Reading a minibinder interface, edit by edit

The target is a bacterial response regulatory domain-containing protein.

Target sequence: MVNLINKISSMETGKKKIMIVDDDKVLLEELEEALASNGYDIVAINDSTAVLNTAHRVKPNLILLDLKMPRINGHQVAIKLKNSPQTANIPIIAMTGYFTREEHIELLTVCGMETCLKKPFNLPDVVACIEKVLNKSKQAQ

Starting binder sequence: SIENLTIKELKERMQDIAYDLIEFEIEEEEADEEELKEIKRKEEEKFKELVELLKVYRRKKREEQ

Modelled complex:
């Protein structure tokens, strides 16, 4: 009860904006609902080719980015975001079911991702990961 | 020899590996059994290369401090 009341107050005074990029529409809807319930403004994108333009316009505080996407895979999307001055400082959390070895995770970090979430994940762990990254990014400003 | 690569060049090589590994993961979704075996072989080859690149990268990053 008390935590819900505090969350409602935070939503009214300023919400962090999370952009979610994934070609799985079902997962995207699930994440959107869960994160909105936790006090975030959500921009959900199902099309990897729209990500850079949308990020420029929306200026999210954080991007959840699926790596396995058709046409432009998530690594290519991450490179484009990091190479644009307008979006280079937005932290990116990778979502992947494949990159499970420690060396793979280190590779993603070298490539500019803040960290990764291994699929399948539970929603509380997603929220916790977002909060950790947002607090780190806030201090780096 | 990878020992002579700069940190920037090592990052570029590892970015190429990340791209390839993700493309292989995409290919796996529609692969039959024989195609999957070949994709897995290529993934392991890239993983071996990654391990060697990371060893050099970690050492050079420590030397940078």
């Amino acid at each position: 009860m008390v935590n819900l009341i505090n969350k409602i107050s935070s939503m009214e005074t300023g919400k962090k904006k999370i952009m979610i990029v994934d070609d799985d529409k079902v997962l995207l809807e699930e994440l959107e609902e869960a994160l909105a319930s936790n006090g975030y403004d959500i921009v959900a994108i199902n099309d990897s080719t729209a990500v850079l333009n949308t990020a420029h316009r929306v200026k999210p505080n954080l991007i959840l980015l699926d790596l396995k996407m058709p046409r432009i895979n998530g690594h290519q999307v991450a490179i484009k975001l990091k190479n644009s001055p307008q979006t280079a400082n937005i932290p990116i959390i990778a979502m992947t079911g494949y990159f499970t070895r420690e060396e793979h995770i280190e590779l993603l970090t070298v490539c500019g991702m803040e960290t990764c979430l291994k699929k399948p994940f539970n929603l509380p762990d997603v929220v916790a990961c977002i909060e950790k990254v947002l607090n780190k990014s806030k201090q780096a400003q | 020899s990878i020992e002579n690569l700069t940190i920037k060049e090592l990052k570029e090589r590892m970015q190429d590996i990340a791209y390839d590994l993700i493309e292989f993961e995409i290919e796996e979704e529609e692969a039959d059994e024989e195609e999957l075996k070949e994709i897995k072989r290529k993934e392991e080859e890239k993983f071996k290369e990654l391990v060697e690149l990371l060893k050099v990268y970690r050492r050079k990053k420590r030397e940078e401090q």

Every structure and every change in binding described here is a computational prediction, unconfirmed by measurement.

We need a binder at least as good as the current lead, for now the starting design. Does I to E at position 17 clear that bar? Prediction: no, it falls far short. I17, in the binder's first helix, only grazes target L107, yet with glutamate the model finds no reliable bound arrangement. So light a contact hardly explains the loss; perhaps isoleucine supports the binder's own fold, or a charge is unwelcome beside the leucine.

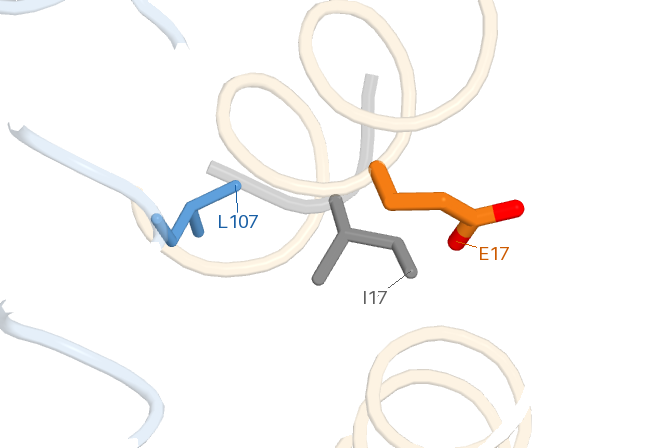
I to E at binder position 17 near target L107, with the old side chain gray, the new one orange and the target's residues blue. Throughout, dashed lines are the polar contacts of just the one model drawn; only those that persist from model to model count as bonds in the text.

Does binding rise after E to D at position 29? Prediction: yes, it rises. E29, in the first helix, lies against target K68 and forms a salt bridge with it. The shorter aspartate keeps only the bridge. Elsewhere, binder Y19 gains contact with target H75, and binder E25 loses its own bridge to K68. Aspartate may hold its charge in place with less flexibility to give up. This mutant becomes the current lead.

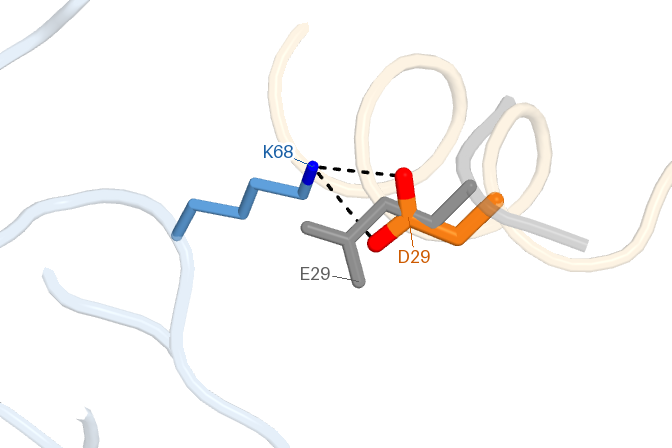
E to D at binder position 29, with target K68.

How should L to E at position 54 rank against the current lead? Prediction: far below it. L54, in the second helix, rests against target E103 and E106, and the mutant has no dependable docked structure. Leucine can cover the hydrocarbon stems of those glutamates, whereas another glutamate probably repels them.

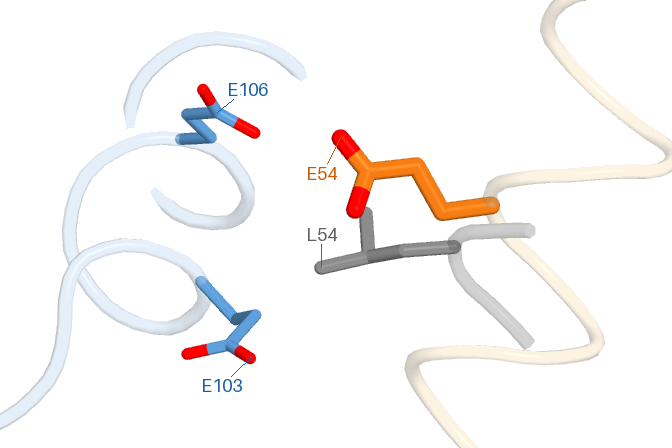
L to E at binder position 54, with target E103 and E106.

After L to F at position 50, does the binder hold the target more or less tightly? Prediction: much less tightly, it seems. L50, a turn earlier in the second helix, fits against target E103 and L107. With phenylalanine, no convincing complex emerges. The side chain is still hydrophobic, so the size or rigid shape of the ring is the likely problem.

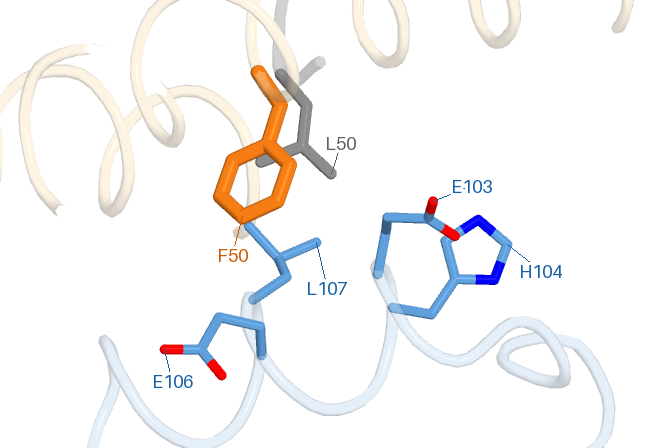
L to F at binder position 50, with target E103, H104, E106 and L107.

Does L to W at position 50 at least match the current lead? Prediction: no, it misses by a wide margin. Tryptophan is larger still, and again the binder cannot be placed with confidence. Together, these mutants suggest that the space beside target E103 and L107 accommodates leucine but not an aromatic ring.

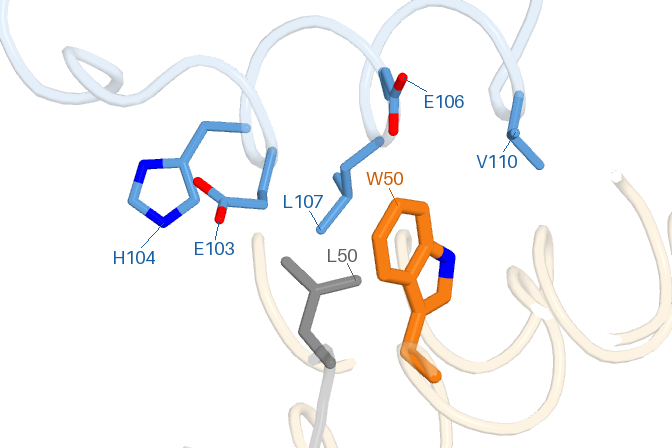
L to W at binder position 50, with target E103, H104, E106, L107 and V110.

Will I to M at position 26 raise binding? Prediction: no, it stays about flat. In the current lead, I26 of the first helix just brushes target K68, M69 and N73. Flexible methionine settles against K68 and M69, while binder Y19 loses contact with target H75. The gain and loss may cancel, and we keep isoleucine.

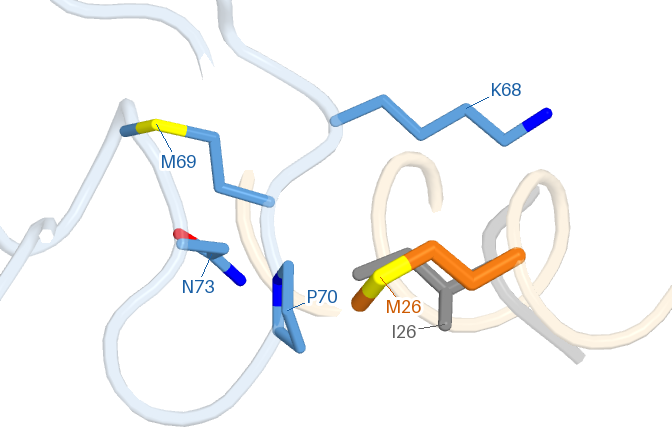
I to M at binder position 26, with target K68, M69, P70 and N73.

Where does R to Y at position 58 stand relative to the current lead? Prediction: below it. R58, in the second helix, makes a salt bridge with target E106. Tyrosine leans on that glutamate and hydrogen bonds to it, but carries no charge. Binder Y19 also trades its contact with target H75 for a backbone hydrogen bond with N73. This acidic spot apparently prefers a positive partner.

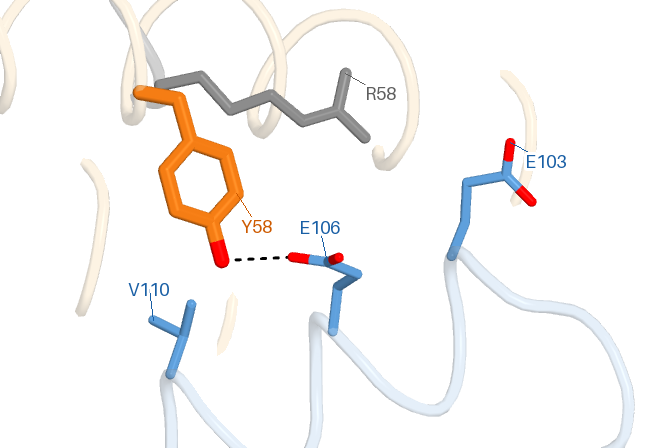
R to Y at binder position 58, with target E103, E106 and V110.

Is the grip stronger or weaker after L to D at position 21? Prediction: far weaker, it appears. L21, in the first helix, sits against target F99. Aspartate gives that up for a hydrogen bond to target H104, and binder I22 loses F99 as well. Binder Y19 again exchanges target H75 for a backbone hydrogen bond with N73. The new polar bonds seem a poor return for uncovering a hydrophobic ring.

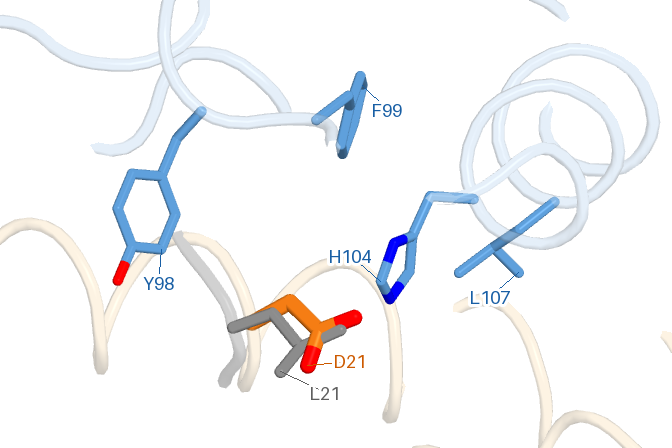
L to D at binder position 21, with target Y98, F99, H104 and L107.

Does A to L at position 18 meet the standard of the current lead? Prediction: yes, and it surpasses it. A18, in the first helix, touches target H75 and L107. Leucine keeps both and extends to F99, L108 and C111, although binder Y19 lets go of H75. The likely benefit is that leucine fills a largely hydrophobic hollow that alanine leaves partly empty. This mutant, which also carries D29, is now the current lead.

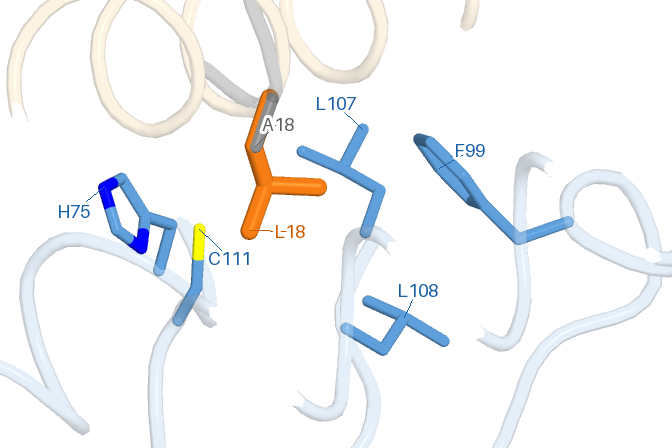
A to L at binder position 18, with target H75, F99, L107, L108 and C111.

Does binding go up with E to K at position 43? Prediction: no, it holds about steady. E43, in the second helix, lies along target Y98, and lysine does the same. Since reversing the charge matters so little, this contact probably uses the hydrocarbon stem that both side chains share. Glutamate stays.

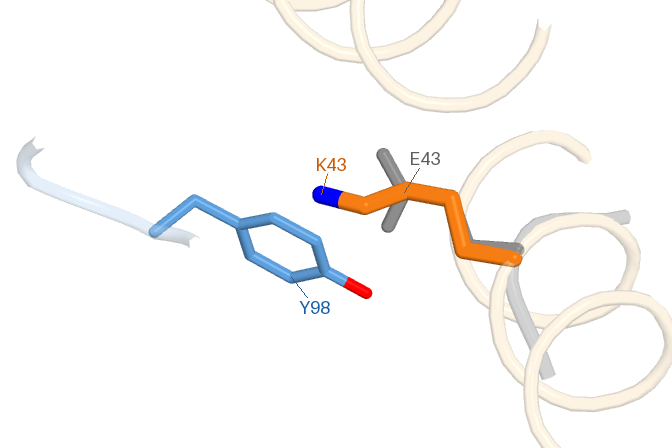
E to K at binder position 43, with target Y98.

How does E to D at position 43 rank beside the current lead? Prediction: roughly level with it. The shorter aspartate forms a hydrogen bond to target Y98 in place of the packing. With glutamate, lysine and aspartate all faring alike, this position looks tolerant, and the current lead is unchanged.

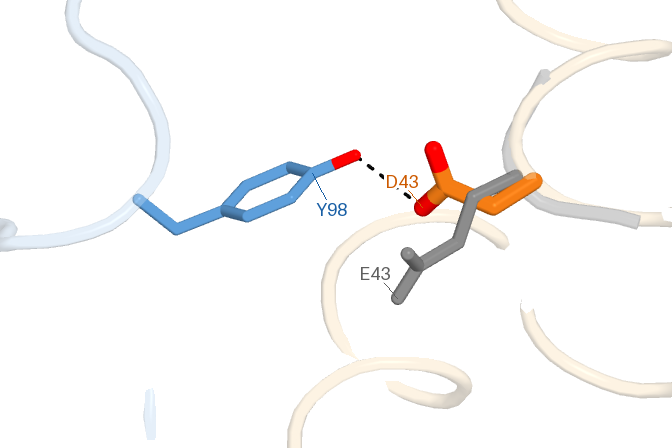
E to D at binder position 43, with target Y98.

After D to F at position 29, is the target bound more or less avidly? Prediction: less avidly, it seems. The salt bridge from D29 to target K68 disappears, and phenylalanine finds no lasting contact to replace it. Both acids tried here pair with that lysine, which suggests that negative charge is what the position contributes.

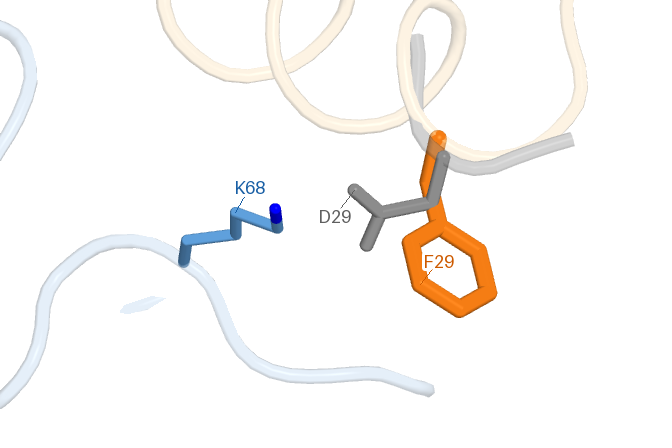
D to F at binder position 29, with target K68.

Is L to H at position 18 at least as good as the current lead? Prediction: no, it is far worse. Histidine reaches the same target residues as leucine, H75, F99, L107, L108 and C111, and adds a hydrogen bond to H75. Binder Y19 regains target H75, while binder E43 slips off target Y98. The contacts alone do not account for such a drop. Burying a polar ring in a greasy hollow may cost more than a hydrogen bond repays.

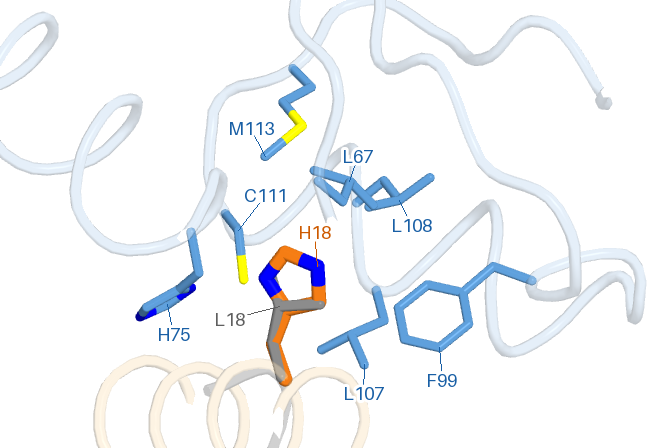
L to H at binder position 18, with target L67, H75, F99, L107, L108, C111 and M113.

Does E to D at position 25 increase binding? Prediction: no, it remains much the same. E25, in the first helix, rests on target K68 and Y98. Aspartate retains both and adds a salt bridge and a backbone hydrogen bond with K68. These bring no clear gain, possibly because binder D29 already pairs with that lysine. We stay with glutamate.

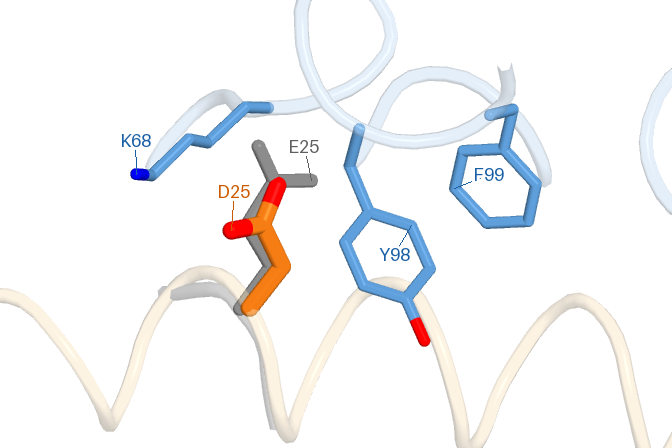
E to D at binder position 25, with target K68, Y98 and F99.

Where should we place L to F at position 21 against the current lead? Prediction: below it. Leucine touches target F99, whereas phenylalanine spreads across Y98, F99, H104 and L107. Binder E43 gains a hydrogen bond to target Y98, but binder E23 loses its bond to target N73. The ring may nudge the helix out of its best position. Recalling the larger loss with aspartate, we can infer that this site favors a hydrophobic side chain of moderate size.

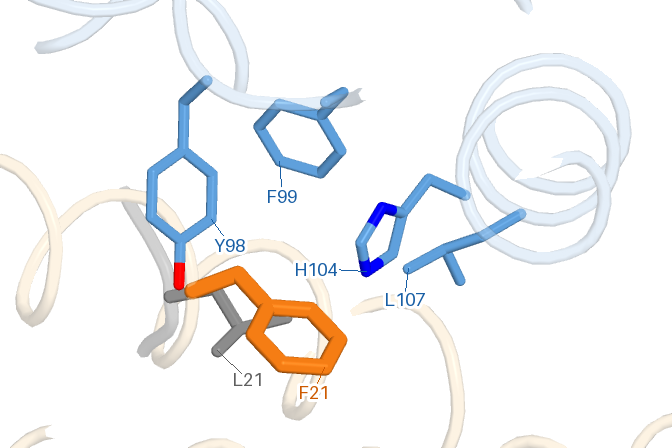
L to F at binder position 21, with target Y98, F99, H104 and L107.

With L to K at position 18, does the binder cling more or less firmly? Prediction: far less firmly, by all appearances. Leucine nestles among target H75, F99, L107, L108 and C111, but the lysine mutant yields no trustworthy complex. A charge would probably be stranded there without water or an acidic partner. As with histidine, the hollow seems to resist polarity.

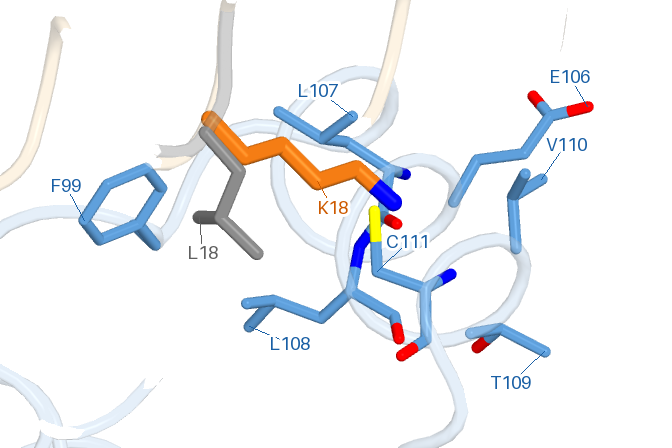
L to K at binder position 18, with the mutant overlaid on the earlier design's pose, and target F99, E106, L107, L108, T109, V110 and C111.

Can E to D at position 44 keep up with the current lead? Prediction: yes, it roughly matches it. E44, in the second helix, forms a salt bridge with target R101 in the starting design but scarcely reaches it in the current lead. Aspartate has no persistent target contact, so there is presumably little to lose. The edit is not carried forward.

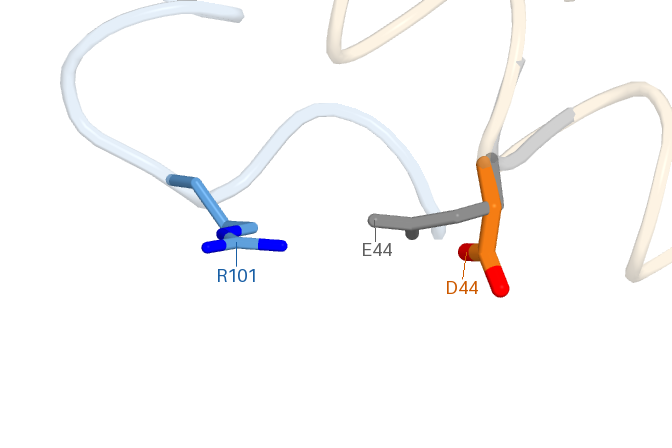
E to D at binder position 44, with target R101.

The best design overall combines E to D at position 29 with A to L at position 18. It is predicted to bind far better than the starting design, and its interface is modelled with confidence.

Final binder sequence: SIENLTIKELKERMQDILYDLIEFEIEEDEADEEELKEIKRKEEEKFKELVELLKVYRRKKREEQ

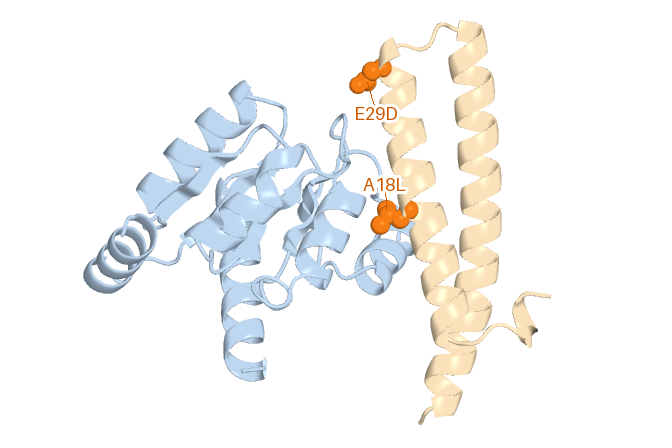
The whole final complex, with the target pale blue, the binder pale orange and the side chains that differ from the start as orange spheres.

What, then, does this target want? The predictions favor a hydrophobic center of well-fitted leucines: binder L18 in the hollow lined by target H75, F99, L107, L108 and C111, L21 against F99, L50 against E103 and L107, and L54 along E103 and E106. They also favor keeping binder I17, despite its light contact. Binder M14, Q15, I22, F47 and Y57 are among the other residues in the modelled interface, though no mutant tests them.

Around that center, the predictions favor complementary charges: an acid at binder position 29, preferably aspartate, for target K68, and arginine at 58 for target E106. Binder positions 25, 26, 43 and 44 tolerate the edits tried without clear gain. The choices to avoid are acids at 17, 21 and 54, histidine or lysine at 18, and aromatic rings at 21, 29, 50 and 58. In these models, an added contact is no guarantee of improvement: size and polarity must also suit the patch of target that the side chain meets.